Researcher: The target is L-rhamnose mutarotase from a Terrabacteria group organism, possibly just one domain: MTRVCFQLRIDPDRLDEYRHRHAAVWPEMLRELEASGRRNYSLFLRPDGLLIGYYETDSATASDAHLAQSRVAAIWEEYMADLFVGRSGRADQAAITLEEVFHLEDQLAELDQHHPHAGTTPPLDDSDPNEGER

The starting binder is this nanobody, numbered sequentially along its chain: QVQLVESGGGLVQVGGSLRLSCVVSGSVTYGNSMGWYRQAPGKRREMVADINQRGDTFYAGSVKGRFTISRDNAKKTSYLQMNNVKPEDTGVYYCRLYDDGGYWGQGTQVTVSS

In silico complex, binder last:
């Protein structure tokens, strides 16, 4: 399982258009995203046009390959392209993949592995005190 | 095979009204968005209005409040009601179907005379 997070820039004058086009994504496109292996896929929009996308997949490479061959995905990209008129018009080229720096359940699972048999356990972890606070 | 046929274009006086229709025929689900685009002489084709499968609409700023897009899913038809038309509305109007990799109509001419 791989978690993918990315960012995009939407023209701030066209945020309502972006919201409208995502209010009811086409059934064919929804099925295509599912078939590509993307789960827990959410898009978050800041008022200044910053868009954050997050999804989970078993293989980001396989997911990208599936969508690259998809006629439905290509038409969806064309449908969305006018939101970038006067800019790049290439949302997929403007996307920046973000580095994951923390995942709670991964670190909780490491704690369980550290105590599988009540054997010798390192003292308190020496991680950066600002990481994983809960 | 899928065909899109626009009709209803023609000559209209400034401030007048016109209704365009786009009938989709052939084997298609008609389950995605429909759009209306226009192209004025010497300009790029631009989106005018869009309606998704649920009936949610979007309009270009230049036509908002004057044009209304609608669809009849049983007839596989979309409509563009053009009210209070202006000279800048002159152009060839195309319907756009997004099913099955997308289709364009051949266009219908709208000419706004003053």
């Amino acid at each position: 399982m791989t978690r993918v997070c990315f960012q995009l820039r939407i023209d701030p004058d066209r945020l309502d258009e972006y919201r409208h086009r995502h209010a009811a994504v086409w059934p064919e496109m929804l099925r295509e995203l599912e078939a590509s292996g993307r789960r827990n896929y959410s898009l978050f929009l800041r008022p200044d046009g910053l868009l954050i996308g997050y999804y989970e997949t078993d293989s980001a490479t396989a997911s990208d390959a599936h969508l690259a061959q998809s006629r439905v995905a290509a038409i969806w990209e064309e449908y969305m392209a006018d939101l970038f008129v006067g800019r790049s018009g290439r949302a997929d080229q403007a996307a920046i993949t973000l580095e994951e720096v923390f995942h709670l359940e991964d670190q909780l699972a490491e704690l369980d592995q550290h105590h599988p048999h009540a054997g010798t356990t390192p003292p308190l972890d020496d991680s950066d005190p600002n990481e994983g606070e809960r | 095979q899928v065909q899109l046929v626009e009709s209803g274009g023609g000559l209209v006086q400034v401030g007048g009204s016109l209704r365009l229709s786009c009938v989709v025929s052939g084997s298609v689900t008609y389950g995605n968005s429909m759009g209306w685009y226009r192209q004025a002489p010497g300009k790029r084709r631009e989106m005018v209005a869009d309606i998704n499968q649920r009936g949610d609409t979007f309009y270009a700023g230049s036509v908002k409040g004057r044009f209304t897009i609608s669809r009849d899913n049983a007839k596989k038809t979309s409509y563009l009601q053009m009210n209070n038309v202006k000279p800048e509305d002159t152009g060839v109007y195309y319907c756009r179907l997004y099913d099955d990799g997308g289709y364009w109509g051949q266009g219908t001419q709208v000419t706004v005379s003053s």

Where does it sit?

Modeller: On a mostly helical patch of the target: D16, E17, H20, R21, A23, P27, E28, R71, I75, E78 and Y79, plus loop residues A24, V25 and W26. The structures are models, so every effect on binding is a prediction, not a measurement. Mutated residues are always the binder's, and their partners the target's. Each mutant is compared with the baseline, the best design so far.

Researcher: What happens with Q53->W and F58->N together? In CDR2, Q53 hydrogen-bonds to the backbone of A24 and V25 and rests against P27, while F58 touches E17.

Modeller: The mutant scores far below the baseline, and has no reliable placement on the target. Tryptophan may be too bulky, or the phenyl ring may be missed; the pair cannot tell us which.

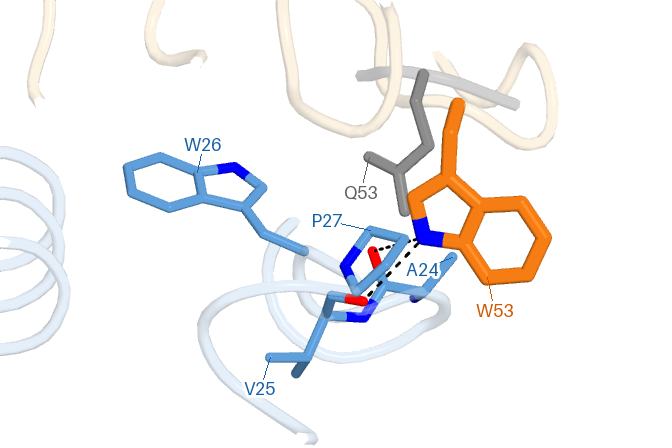
Q53->W near target A24, V25, W26 and P27, with the old side chain gray, the new one orange and target residues blue. Here and below, any dashes link polar atoms that lie close in one sampled model; the text counts only contacts that most of the models share.

Researcher: And D50->E? This CDR2 aspartate lies against Y79 and hydrogen-bonds to it.

Modeller: Predicted affinity falls. Glutamate keeps the Y79 contacts and adds a hydrogen bond to H20, so the contacts don't explain the drop. Perhaps the longer chain fits less comfortably.

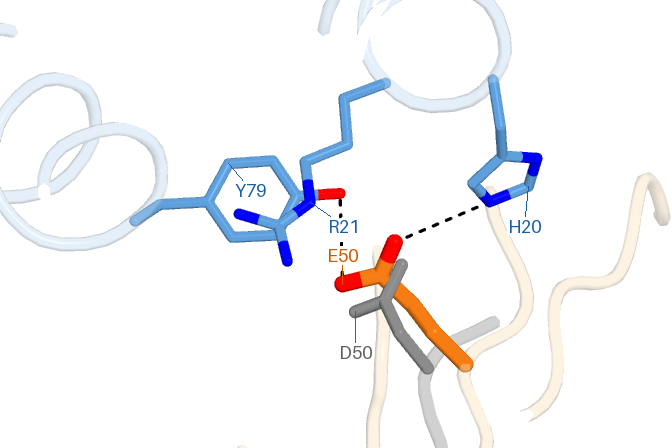
D50->E with target H20, R21 and Y79.

Researcher: What if Q53->V replaces the amide that reaches the A24 and V25 backbone?

Modeller: It scores below the baseline. Valine makes no consistent contact, probably because it is short and its side chain cannot hydrogen-bond.

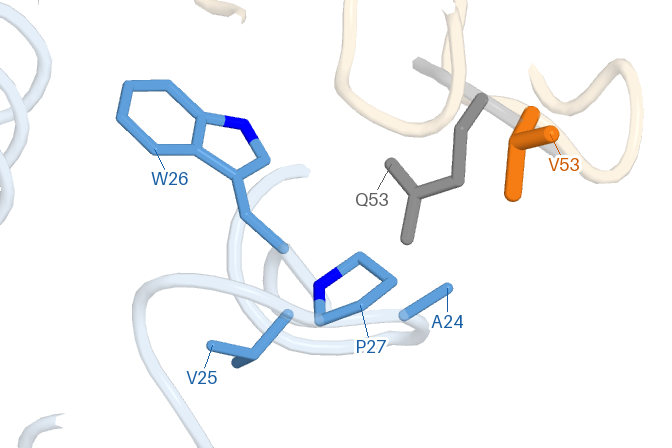
Q53->V beside target A24, V25, W26 and P27.

Researcher: How about D50->L, putting a hydrocarbon in place of Y79's hydrogen-bond partner?

Modeller: Predicted affinity falls sharply, and the pose becomes uncertain. Leucine is near aspartate in size but cannot accept a hydrogen bond, which suggests that polar chemistry matters here.

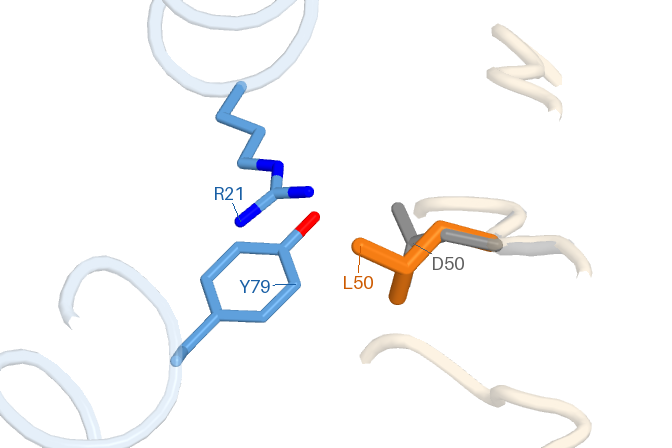
D50->L laid onto the earlier design's pose, with target R21 and Y79.

Researcher: Q53->T keeps a polar group where glutamine meets A24, V25 and P27. How does it fare?

Modeller: This mutant scores below the baseline. Threonine only grazes P27, and the backbone hydrogen bonds are gone. Like valine, it seems to lack the reach.

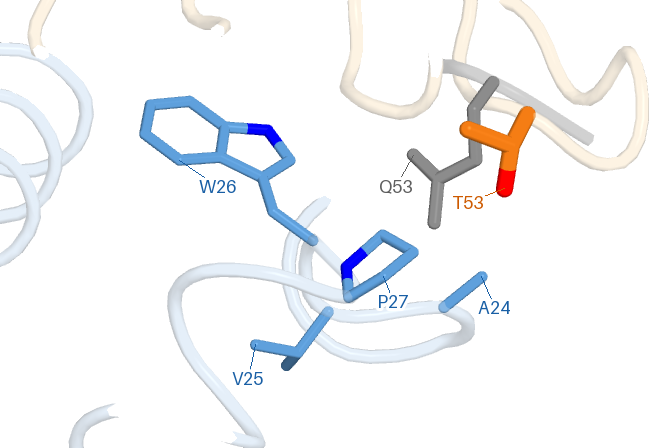
Q53->T near target A24, V25, W26 and P27.

Researcher: Take D56->A with Y98->L. D56 in CDR2 brushes H20, A23 and A24; Y98 in CDR3 nestles against W26, I75 and Y79.

Modeller: Predicted affinity falls a long way, with no dependable pose. Losing a ring from that hydrophobic cluster is a plausible cause, though D56->A may contribute.

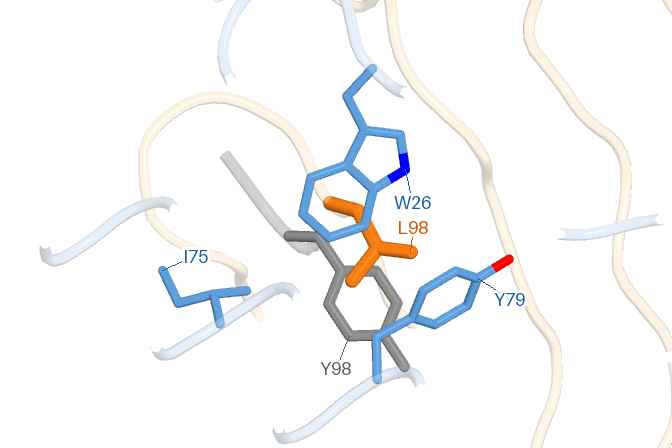
Y98->L with target W26, I75 and Y79.

Researcher: What about S33->T with Y98->F? S33 in CDR1 touches and hydrogen-bonds to W26, and Y98 meets W26, I75 and Y79.

Modeller: The pair scores above the baseline and replaces it. Both new residues keep those contacts, and binder R54 gains a hydrogen bond to the A23 backbone. Threonine's extra methyl may fill space, or the cluster may prefer a ring without a hydroxyl; neither mutation can be credited alone.

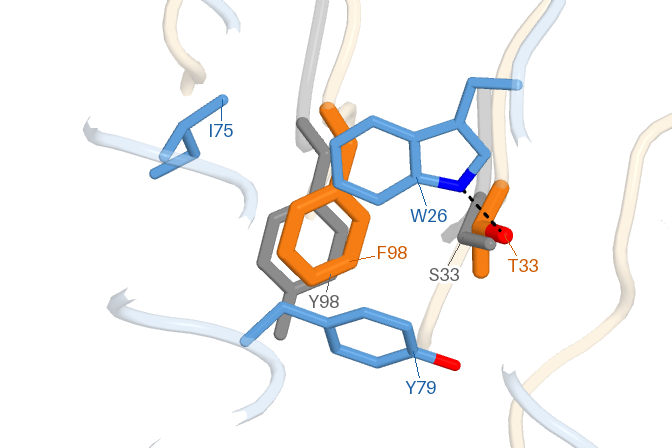
Y98->F and S33->T with target W26, I75 and Y79.

Researcher: From there, what do T33->Y and R54->W do? T33 hydrogen-bonds to W26, while R54 in CDR2 bonds to the A23 backbone and leans on A24.

Modeller: The mutant scores far below the new baseline and cannot be placed with confidence. Two large rings may crowd the interface, and either could disrupt a hydrogen bond.

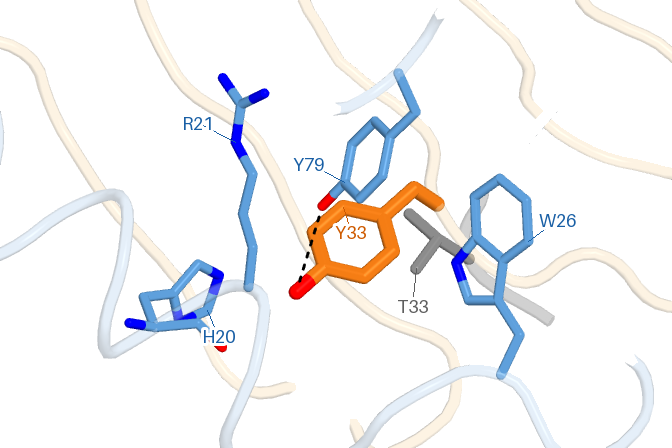
T33->Y among target H20, R21, W26 and Y79.

Researcher: And F58->T by itself? In this baseline, F58 lies across D16, E17 and H20.

Modeller: Predicted affinity falls. The binder adopts a different pose, where T58 touches and hydrogen-bonds to R71. The broad ring probably helps hold the original orientation.

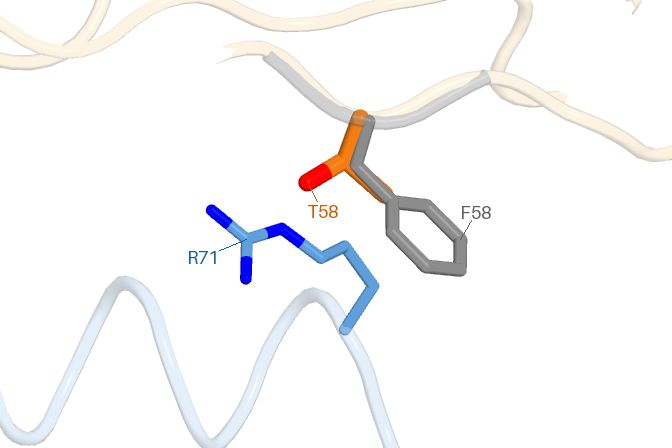
F58->T near target R71, with the old binder laid onto the new pose.

Researcher: Suppose T33->E puts an acid where the threonine meets W26.

Modeller: That scores far below the baseline, leaving the pose unresolved. A longer, charged side chain is probably hard to accommodate against the tryptophan, where small serine and threonine both fit.

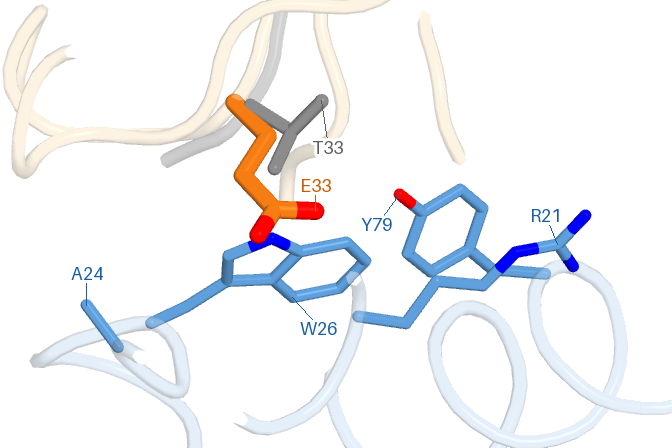
T33->E laid onto the earlier design's pose, with target R21, A24, W26 and Y79.

Researcher: What of D50->N with N52->D? D50 now hydrogen-bonds to both H20 and Y79, and N52 in CDR2 just skims H20 and A24.

Modeller: Predicted affinity falls steeply, and no trustworthy pose emerges. Net charge is unchanged, so its location may matter, whether through its loss at 50 or its arrival at 52.

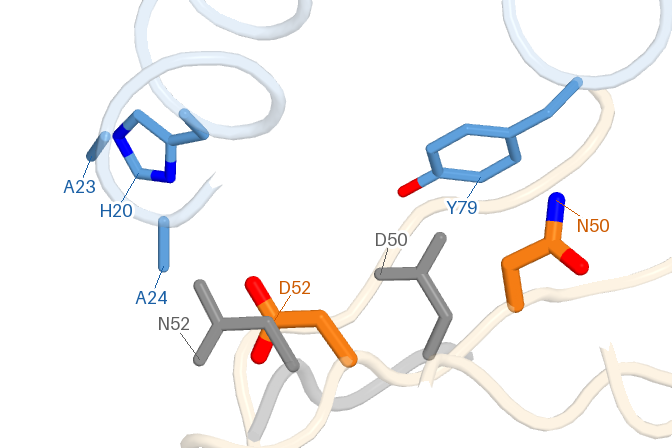
D50->N and N52->D with target H20, A23, A24 and Y79.

Researcher: And D50->H with T57->Y? Alongside D50's bonds to H20 and Y79, T57 in CDR2 lightly touches H20.

Modeller: This pair scores far below the baseline. H50 rests against Y79 but makes neither hydrogen bond, and Y57 finds no lasting partner. The lost bonds are a likely cause, though the tyrosine's effect isn't separated.

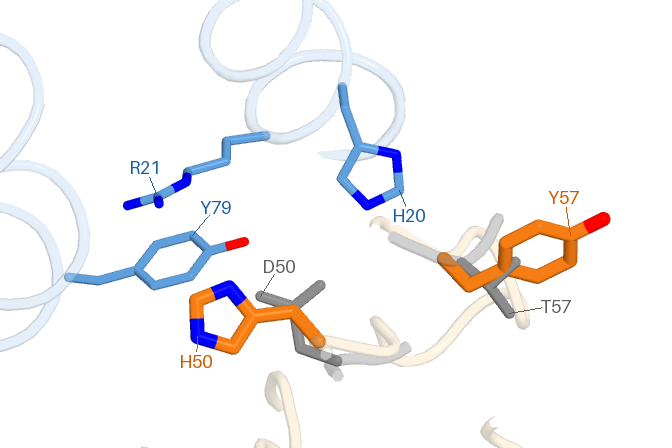
D50->H and T57->Y with target H20, R21 and Y79.

Researcher: In CDR3, G101 makes only glancing contact with R71 and I75. What does G101->H do?

Modeller: It scores about level with the baseline, so glycine stays. H101 hydrogen-bonds to R71 and binder D100 touches V72, but binder R54 loses its bond to A23. The gains and the loss may cancel.

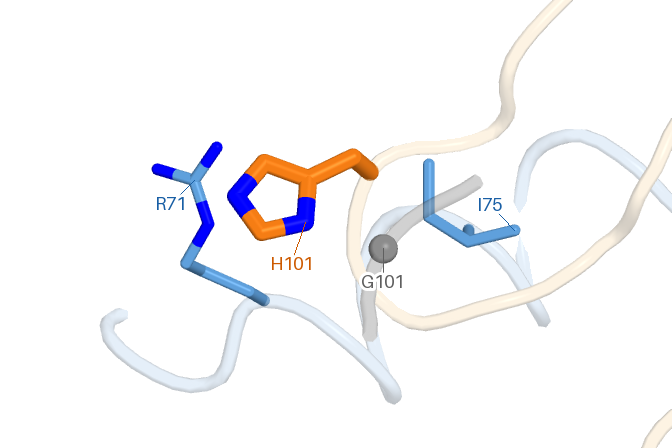
G101->H beside target R71 and I75.

Researcher: How does Q53->Y fare, given glutamine's contacts with P27 and the A24 and V25 backbone?

Modeller: Predicted affinity rises, and this mutant becomes the baseline. Y53 keeps the V25 backbone bond and lies against A24, W26 and P27. Elsewhere on the binder, M47 gains contact with E17 and F98 with E78; R54 loses its A23 bond, and D100 no longer sits near the like-charged E28. Tyrosine seems to combine the reach that valine and threonine lack with a broad packing surface. Tryptophan appeared only alongside F58->N, so its own fit remains unknown.

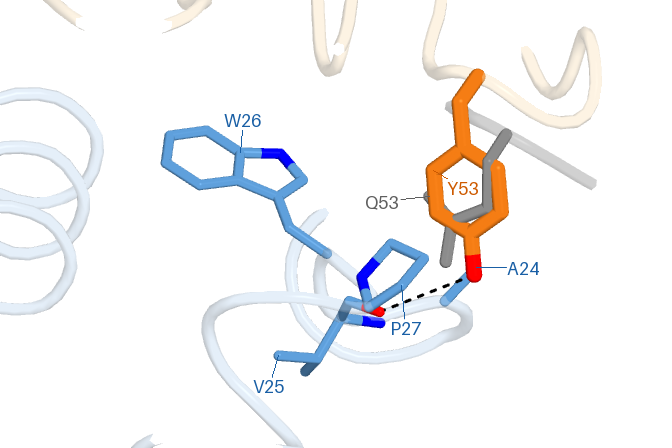
Q53->Y with target A24, V25, W26 and P27.

Researcher: And G102->S? That CDR3 glycine has only faint contact with I75 and E78.

Modeller: It scores above the baseline and is kept. S102 hydrogen-bonds to E78, while binder F98 loses its contact with that residue. A small hydroxyl probably gives the carboxylate a partner without crowding it.

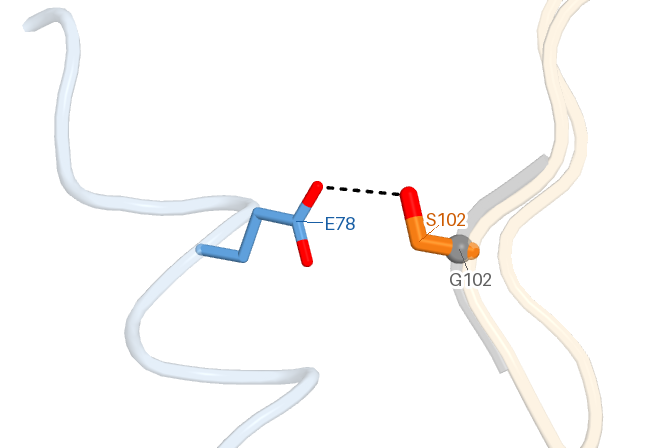
G102->S beside target E78.

Researcher: Which design is best overall?

Modeller: The one carrying S33->T, Q53->Y, Y98->F and G102->S. It scores far above the start, and its predicted interface is confident: QVQLVESGGGLVQVGGSLRLSCVVSGSVTYGNTMGWYRQAPGKRREMVADINYRGDTFYAGSVKGRFTISRDNAKKTSYLQMNNVKPEDTGVYYCRLFDDGSYWGQGTQVTVSS

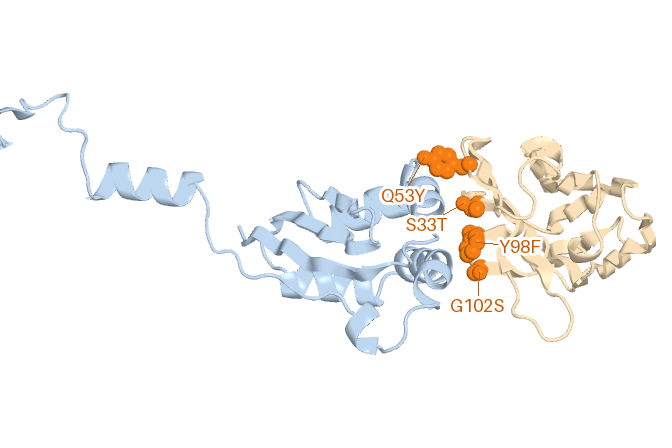
The whole final complex, target pale blue and binder pale orange, with side chains that differ from the start as orange spheres.

Researcher: So what does this target want from a binder?

Modeller: The predictions favor surrounding target W26 with a small hydroxyl residue at binder position 33, tyrosine at 53 and an aromatic ring at 98, which also meets Y79. They favor aspartate at 50 for hydrogen bonds to H20 and Y79, and phenylalanine at 58 across D16, E17 and H20. Target E78 takes a salt bridge from binder R96, present from the start, and a hydrogen bond from serine at 102.

They argue against short side chains at 53, glutamate at 33, threonine at 58, and lengthening the acid at 50 or making it hydrophobic. Tyrosine at 33, leucine at 98, and asparagine or histidine at 50 are also suspect, though each comes only from a double mutant.